The surface that this nanobody covered on a thioredoxin family protein from Actinomycetota was made up of one side of a helix, the neighbouring β-strand and the loop between them, with part of the target's C-terminal tail nearby. All structures and outcomes described here were computed from models of the interface, and none was measured.

The target sequence was: MRITILTQASCHACDQAKLVLSRLAADYSFRVETIGLDTDEGRALAARNGVMFAPGVLIDGVMFSYGRLSEKRLRRHLSRSAVDTPGQPGPDRRRPSAAAHHNELHK

The starting nanobody was: EVQLVESGGGLVQAGGSLRLSCAASGSDSSSALMRWYRQAPGKQRELVASISFFGITKYVDSVKGRFTISRDNAENTLYLQMNSLKPEDTAVYYCWDKGYDVGGKEYWGQGTQVTVSS

Folding the sequences together gives this model.
Amino acid sequence: MRITILTQASCHACDQAKLVLSRLAADYSFRVETIGLDTDEGRALAARNGVMFAPGVLIDGVMFSYGRLSEKRLRRHLSRSAVDTPGQPGPDRRRPSAAAHHNELHK
Amino acid sequence: EVQLVESGGGLVQAGGSLRLSCAASGSDSSSALMRWYRQAPGKQRELVASISFFGITKYVDSVKGRFTISRDNAENTLYLQMNSLKPEDTAVYYCWDKGYDVGGKEYWGQGTQVTVSS
């Protein structure tokens, strides 16, 4: 999962969004990229996605929000994405499926 | 796949300084969170410091004011500046990266030895 933040200098809401993302990074795995709204790429992304105020927030290239970033809303989104992702062999499932199954699980 | 390679360890006298580096390779983007851990002989591995992509830091109390974590997102490199070193800082220091996948896969370096003589 990649979270893209469209930012500008001297932007309080951008600073708050960075704090939100830093807190969520303790609980969820994601990549971060920052694109300046003073660049051609940043302006194009803002126009394409209807970003009216910094910061713009995209998740996997899809518009999530602009302006004040809600930690509660983003946490809810990240939690739902983690549950709905198809299982890869490996970690954490909370559920030993050794042989699967229980659990095992869904398909 | 991310690969982490630490460097900068060595032998130093108490009160001395070292700067550790961790180069992350195999990825074109920076993770949201990176950390330094350390493990002394016969002890459990412990958190030393963490830094987010945006530079938000946390430190274990025993190193506050002496150690400084930093990162260069453009070069995918993590640093630990260690000042006022003490014999109790002797350990293998590990770089850690909180993976990019929804499954939360973590990546560890092989470690670099820091030895502080009294």

Residues are numbered sequentially along each chain, without an antibody numbering scheme. In the starting model, the binder's CDR1 ran alongside the target strand, where D28 formed a salt bridge with target R31, while L33 rested on A25 of the target helix. From CDR2, S52 hydrogen-bonded to target S22, F53 touched target V32, and F54 lay among target I5, K18, L21 and V32. CDR3 added contacts through K98, Y100 and V102. Each trial was compared with the baseline, meaning the best design up to that point.

The first trial, G103Y in CDR3, was predicted to stabilize the complex. Neither the glycine nor the tyrosine held a steady contact with the target, so direct contacts did not explain the gain. The binder did shift, and replacing a flexible glycine may have restricted the shapes available to the loop. Y103 became part of the baseline.

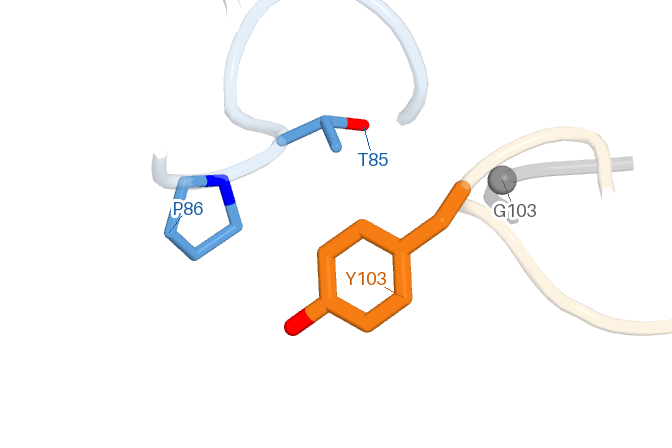
G103Y is shown near target T85 and P86, with the old side chain in gray, the new one in orange and target residues in blue, as in all the close-ups. Dashes in these pictures mark polar contacts in a single prediction; a bond that most other predictions lack is treated as absent in the text.

With S52D in CDR2, predicted affinity decreased. The serine had both hydrogen-bonded to target S22 and packed against it, whereas the aspartate kept only the hydrogen bond. As the binder moved, its I56 also lost contact with target L19 and S22. In this setting, the adjustment apparently cost packing along the helix and brought nothing in return. The baseline kept its serine.

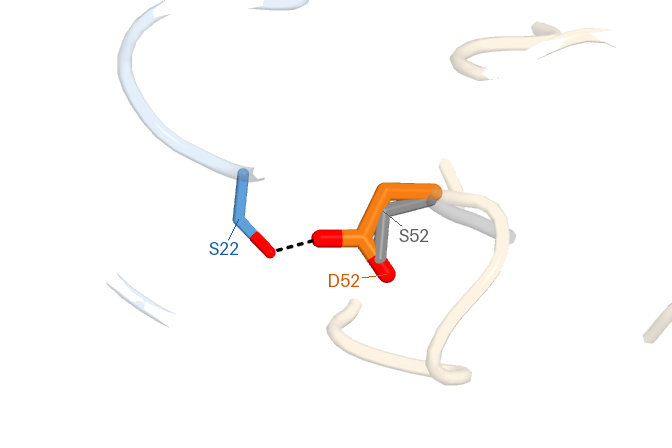
S52D is shown beside target S22, with the old binder laid onto the new pose.

Y100F in CDR3 gave a far poorer predicted binder. The tyrosine had lain against target F30 and R31, and with phenylalanine the nanobody could no longer be placed reliably. The two side chains differ only by a hydroxyl group, which suggested that the polar tip mattered, although no hydrogen bond from it to the target had been identified. Y100 stayed.

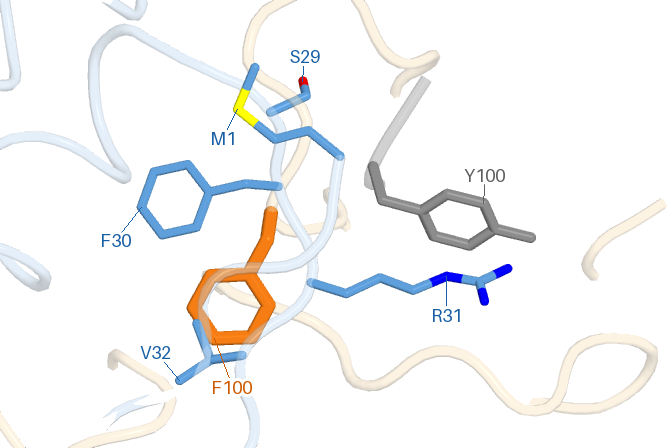
Y100F is shown near target S29, F30, R31 and V32, with the variant laid onto the earlier design's pose.

The modelled interaction became much weaker with F53D in CDR2. The phenylalanine had covered V32 on the target strand, and the aspartate variant had no dependable binding position. A short, charged side chain is costly to remove from water and offers a valine little nonpolar surface, which probably accounted for the loss. The substitution was discarded.

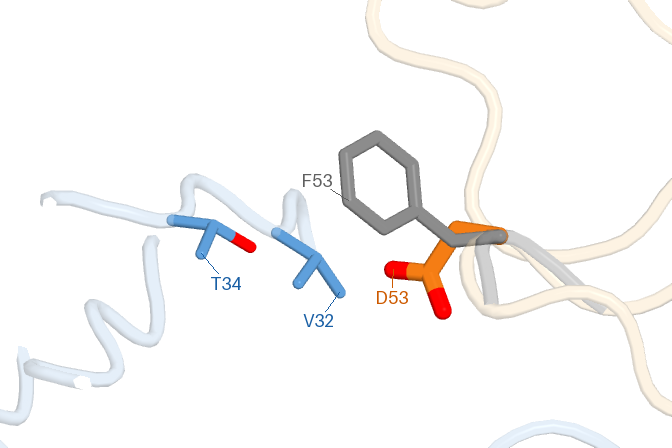
F53D is shown near target V32 and T34, with the variant laid onto the earlier design's pose.

The next trial combined L33V in CDR1 with E106D in CDR3, and the pair was predicted to destabilize the complex greatly. L33 had packed against target A25 and A26, whereas E106 had no lasting contact. Each substitution shortened a side chain by one carbon, and the resulting model was too uncertain to reveal new contacts. The leucine's position made it the likelier cause, but this trial could not separate the two. Neither was kept.

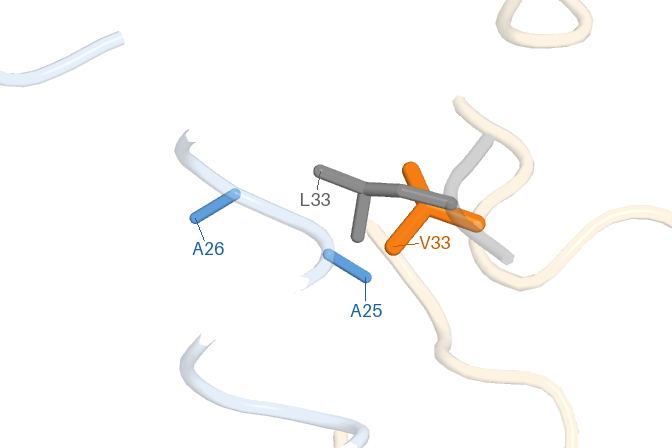
L33V is shown beside target A25 and A26.

When R35I in CDR1 was paired with E106D, predicted affinity increased. Neither position touched the target steadily before or after, but the binder resettled. Its D28 moved its salt bridge from target R31 to target R2, its D97 formed a new one with target R31, and its A32 gained a backbone hydrogen bond to target F30. Meanwhile, binder L33 lost target A26 and binder F54 lost target I5. The benefit thus appeared indirect and could not be assigned to either substitution alone. Both entered the baseline.

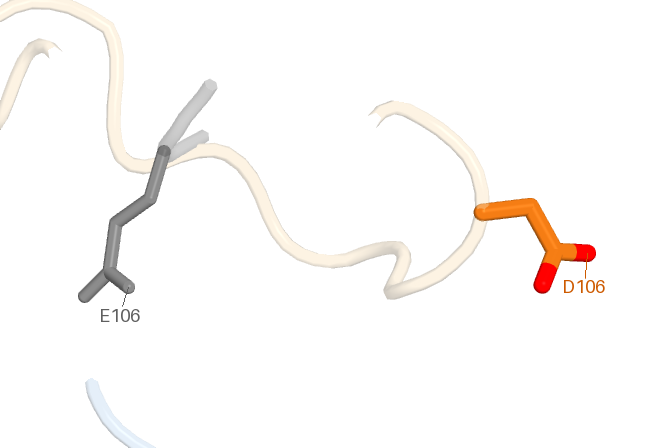
E106D is shown with the old binder laid onto the new pose, and no target residue is close enough to be drawn.

L33V on its own made the modelled interaction much weaker. The leucine had been resting on target A25, and with valine no credible arrangement of the complex emerged. Valine is also hydrophobic, but it is shorter and branches closer to the backbone, so it may have failed to reach the small alanine. This result supported L33V as the cause of the earlier pair's decline. L33 was retained.

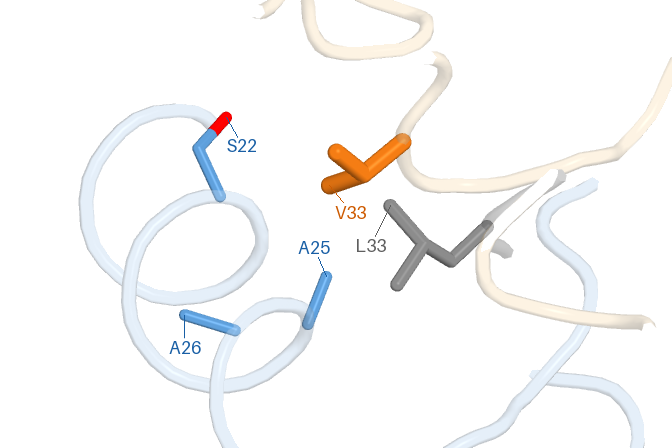
L33V is shown near target S22, A25 and A26.

The trial of F53L produced a poorer predicted binder. Leucine still packed against target V32, as phenylalanine had, though the pose moved. Nonpolar character seemed enough to preserve this contact, in contrast to the aspartate tried earlier, but a broad aromatic ring probably covered the site more fully. The baseline was unchanged.

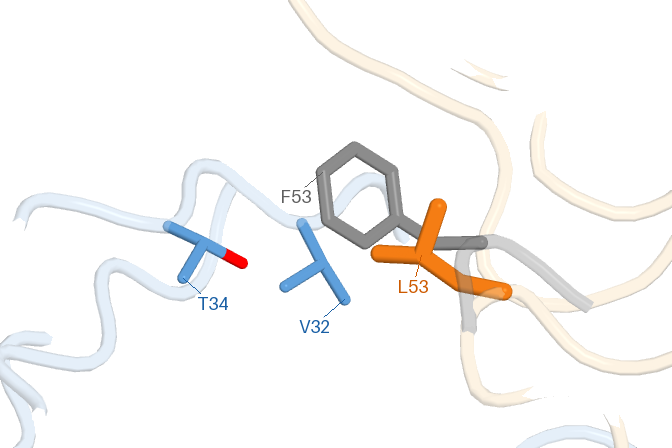
F53L is shown beside target V32 and T34.

Together, Y59V in CDR2 and D97R in CDR3 lowered predicted affinity sharply. Y59 had made no stable contact, while D97 had formed the salt bridge with target R31. The variant's placement was uncertain, but putting an arginine opposite another arginine would be expected to turn attraction into repulsion. A contribution from Y59V could not be excluded, and both were dropped.

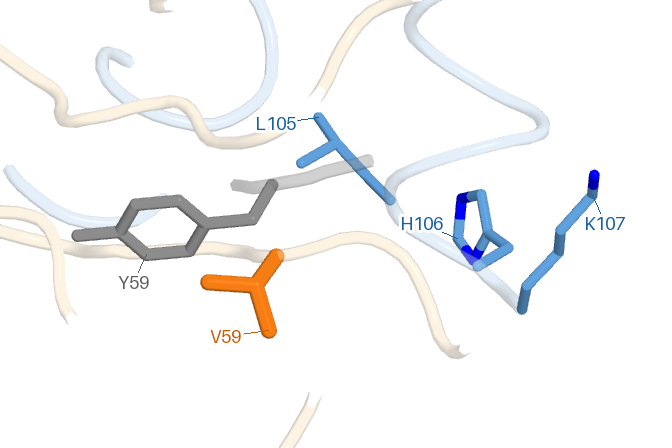
Y59V is shown near target L105, H106 and K107.

F54L in CDR2 was predicted to destabilize the complex. The phenylalanine had bridged helix and strand by touching target K18, L21 and V32, whereas leucine touched only the helix, at K18, L19 and S22. Binder F53 gained contacts with target K18, L21 and S22, but binder S52 and I56 lost their packing on the helix. The rearrangement apparently could not replace a ring spanning both elements, and F54 remained.

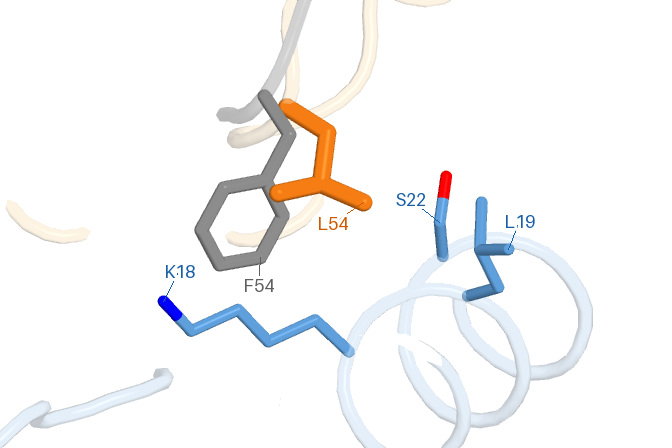
F54L is shown among target K18, L19 and S22, with the old binder laid onto the new pose.

Predicted affinity fell steeply with L33R. Arginine preserved the leucine's contact with target A25, added target A26 and hydrogen-bonded to the backbone of target S22. Binder K98 also came to touch target D27. These additions did not explain the decline, but confining a long, charged side chain against small nonpolar residues may have cost more than the contacts repaid. The baseline kept L33.

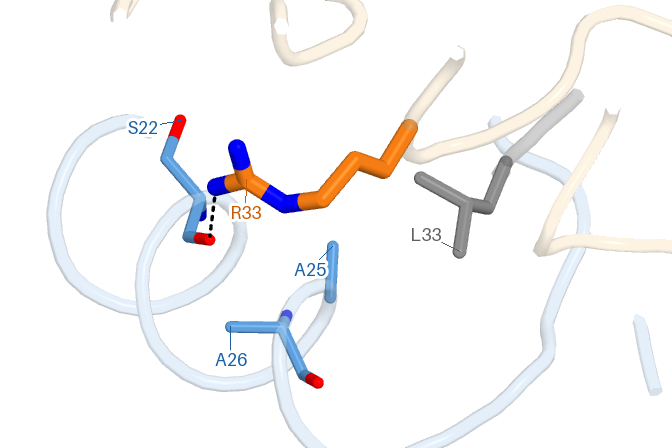
L33R is shown against target S22, A25 and A26.

The modelled interaction got weaker when S31A in CDR1 was combined with D97E. Binder position 31 only grazed target F30 and R31 in either form, and the glutamate maintained the salt bridge with target R31. Binder A32, F54 and K98 gained packing on target A25, I5 and Y28, respectively, but K98 lost its backbone hydrogen bond to target S29. The longer acid may have displaced its neighbour, though the effects of the two substitutions were not separable. Neither was carried forward.

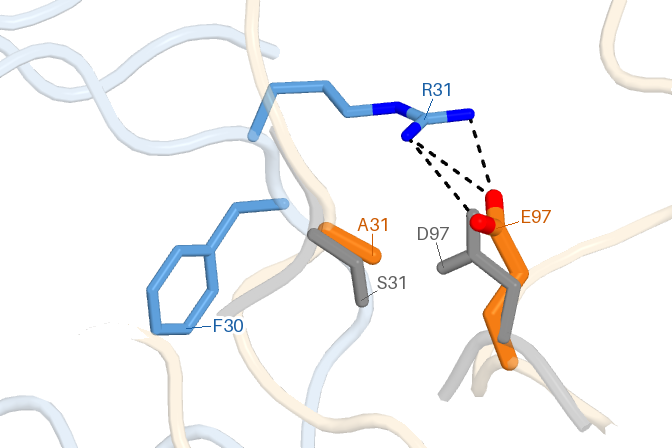
D97E and S31A are shown near target F30 and R31.

F53Y and I56P, both in CDR2, left predicted affinity about the same. Tyrosine kept the contact with target V32 and added a hydrogen bond to target T34, and binder F54 regained target I5. Proline, however, only brushed target S22, where isoleucine had packed against both L19 and S22. Gains and losses may have cancelled, or each may have been small. The baseline stood.

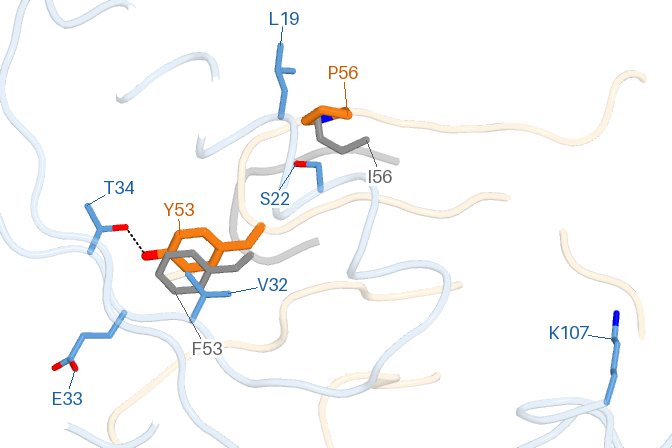
F53Y and I56P are shown near target L19, S22, V32 and T34.

K98S in CDR3 was predicted to destabilize the complex severely. The lysine had packed against target A26 and made a backbone hydrogen bond to target S29, while serine made only glancing contact with target S29 and F30. The adjacent salt bridge from binder D97 to target R31 disappeared too. Lysine's long, flexible chain probably helped to seat this stretch of CDR3, and it was retained.

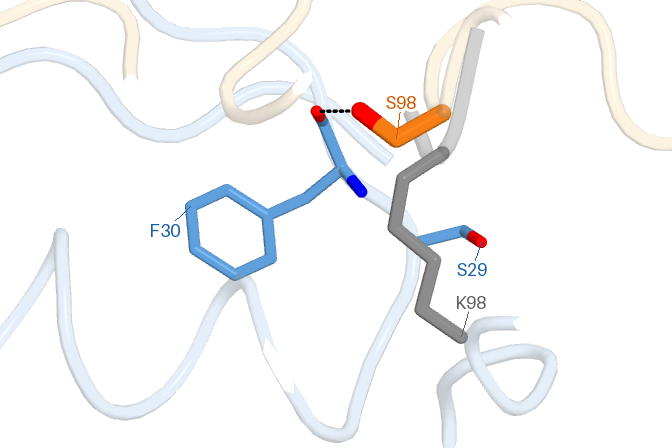
K98S is shown near target S29 and F30, with the old binder laid onto the new pose.

The D97Y variant was a much poorer predicted binder. Tyrosine removed the negative charge that had paired with target R31, and the model gave no trustworthy position for the nanobody. With no accompanying substitution, this trial tied the loss to position 97 and suggested that a bulky neutral ring could not replace the small acid. D97 stayed.

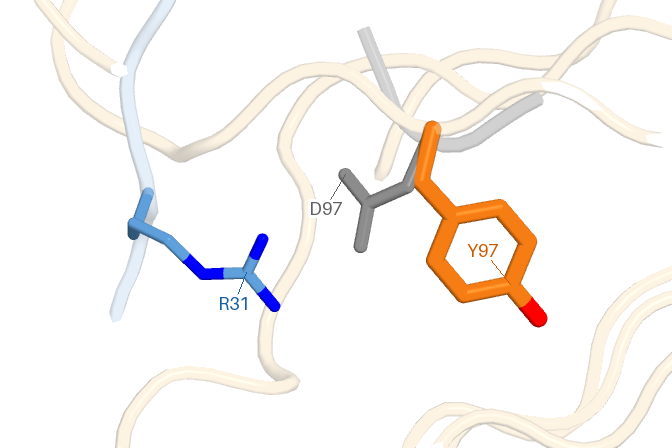
D97Y is shown near target R31, with the variant laid onto the earlier design's pose.

S52D was tried on the baseline that now carried I35 and D106, and the modelled interaction got stronger. As before, aspartate kept the hydrogen bond to target S22 and gave up the serine's packing. This time, binder S31 gained a hydrogen bond to target R31 and a backbone pairing with target V32, and binder F53 reached target L21. Binder D28 lost its salt bridge to target R2, and binder S30 and A32 lost their backbone bonds to the strand. The opposite outcomes of one substitution suggested that its value depended on how the surrounding loops could resettle. D52 joined the baseline.

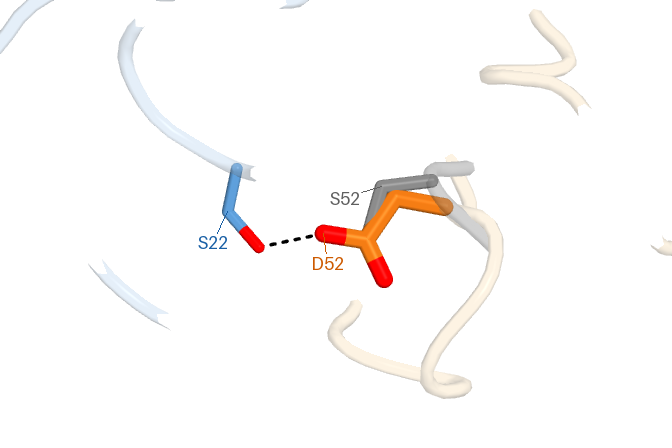
S52D is shown next to target S22.

Restoring two starting residues with I35R and Y103G greatly decreased predicted affinity. Y103 had by now come to pack against P89 in the target's tail, whereas glycine scarcely touched target A82. I35 had no steady contact, and arginine only skimmed target A26. The binder adopted a different pose altogether, suggesting that one or both of the replaced residues helped to maintain its orientation. I35 and Y103 were kept.

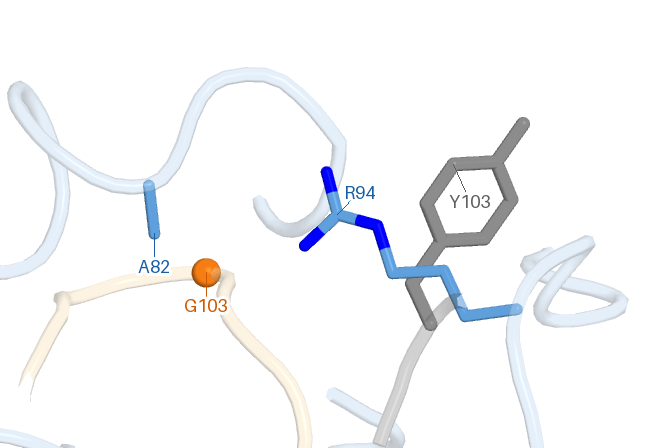
Y103G is shown near target A82 and R94, with the old binder laid onto the new pose.

With L33Y, the complex was predicted to be far less stable. Tyrosine still touched target A25, but the binder shifted, and its F53 exchanged contact with target L21 for contact with target R31. The larger ring may have pushed the neighbouring loop off its hydrophobic site. Along with the valine and arginine results, this pointed to a close fit for leucine, which remained in place.

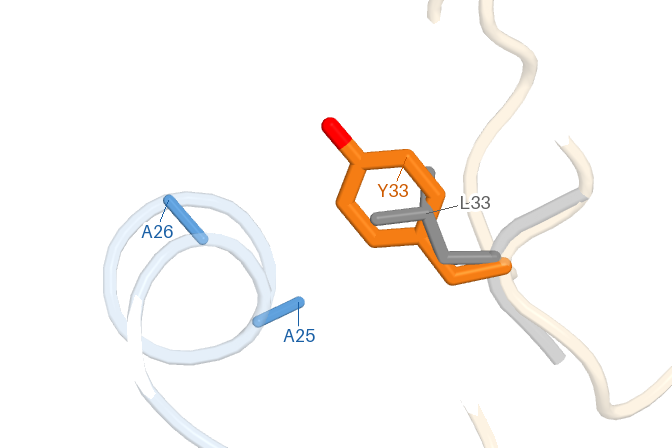
L33Y is shown beside target A25 and A26, with the old binder laid onto the new pose.

K98F made the modelled interaction far weaker. The lysine's contacts with target A26 and S29 could not be compared with new ones, because the variant's binding position was unresolved. Since both a small serine and a rigid ring had fared badly, lysine's reach, flexibility or charge probably mattered more than bulk alone. The substitution was rejected.

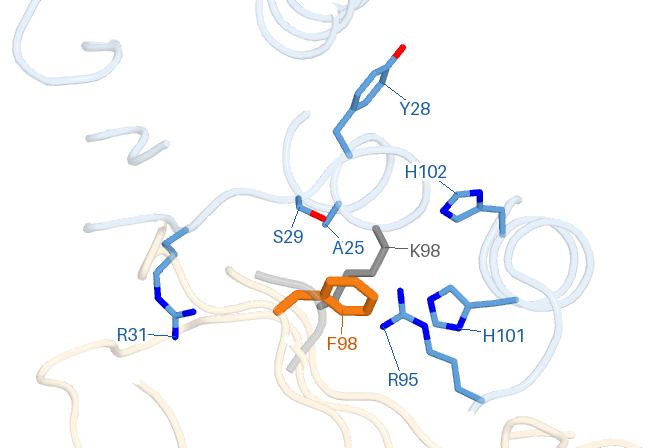
K98F is shown near target A25, Y28, S29 and R31, with the variant laid onto the earlier design's pose.

The best design overall carried R35I, S52D, G103Y and E106D. It was a far better predicted binder than the starting nanobody, and its interface was modelled with confidence.

Its sequence was: EVQLVESGGGLVQAGGSLRLSCAASGSDSSSALMIWYRQAPGKQRELVASIDFFGITKYVDSVKGRFTISRDNAENTLYLQMNSLKPEDTAVYYCWDKGYDVYGKDYWGQGTQVTVSS

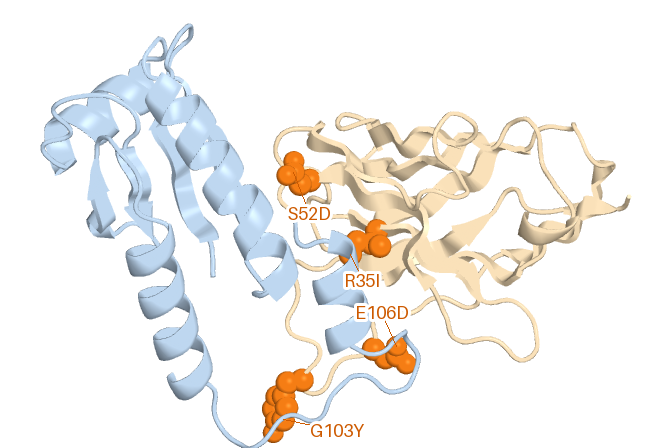
The whole final complex is shown with the target in pale blue, the binder in pale orange and the side chains that differ from the start as orange spheres.

For this target, the predictions favored a hydrophobic core between helix and strand. Binder F53 and F54 supplied aromatic rings over target L21 and V32, and binder L33 supplied a medium-sized aliphatic side chain against target A25. Beside this core, they favored aspartate at binder position 97 to pair with target R31, lysine at 98 against target A26 and S29, and tyrosine at 100. Binder S31 hydrogen-bonded to the target strand, and position 52 offered a hydrogen bond to target S22, with aspartate preferred only once I35 and D106 were present. Binder V102, Y103 and framework W108 extended the interface onto the target's tail.

The predictions disfavored smaller side chains at binder positions 53 and 54, shorter, bulkier or charged replacements for L33, loss of the acid at 97 or the hydroxyl at 100, and serine or phenylalanine at 98. Extra contacts alone did not ensure a predicted gain, and the favored substitutions appeared to act largely by changing how the loops as a whole met the target.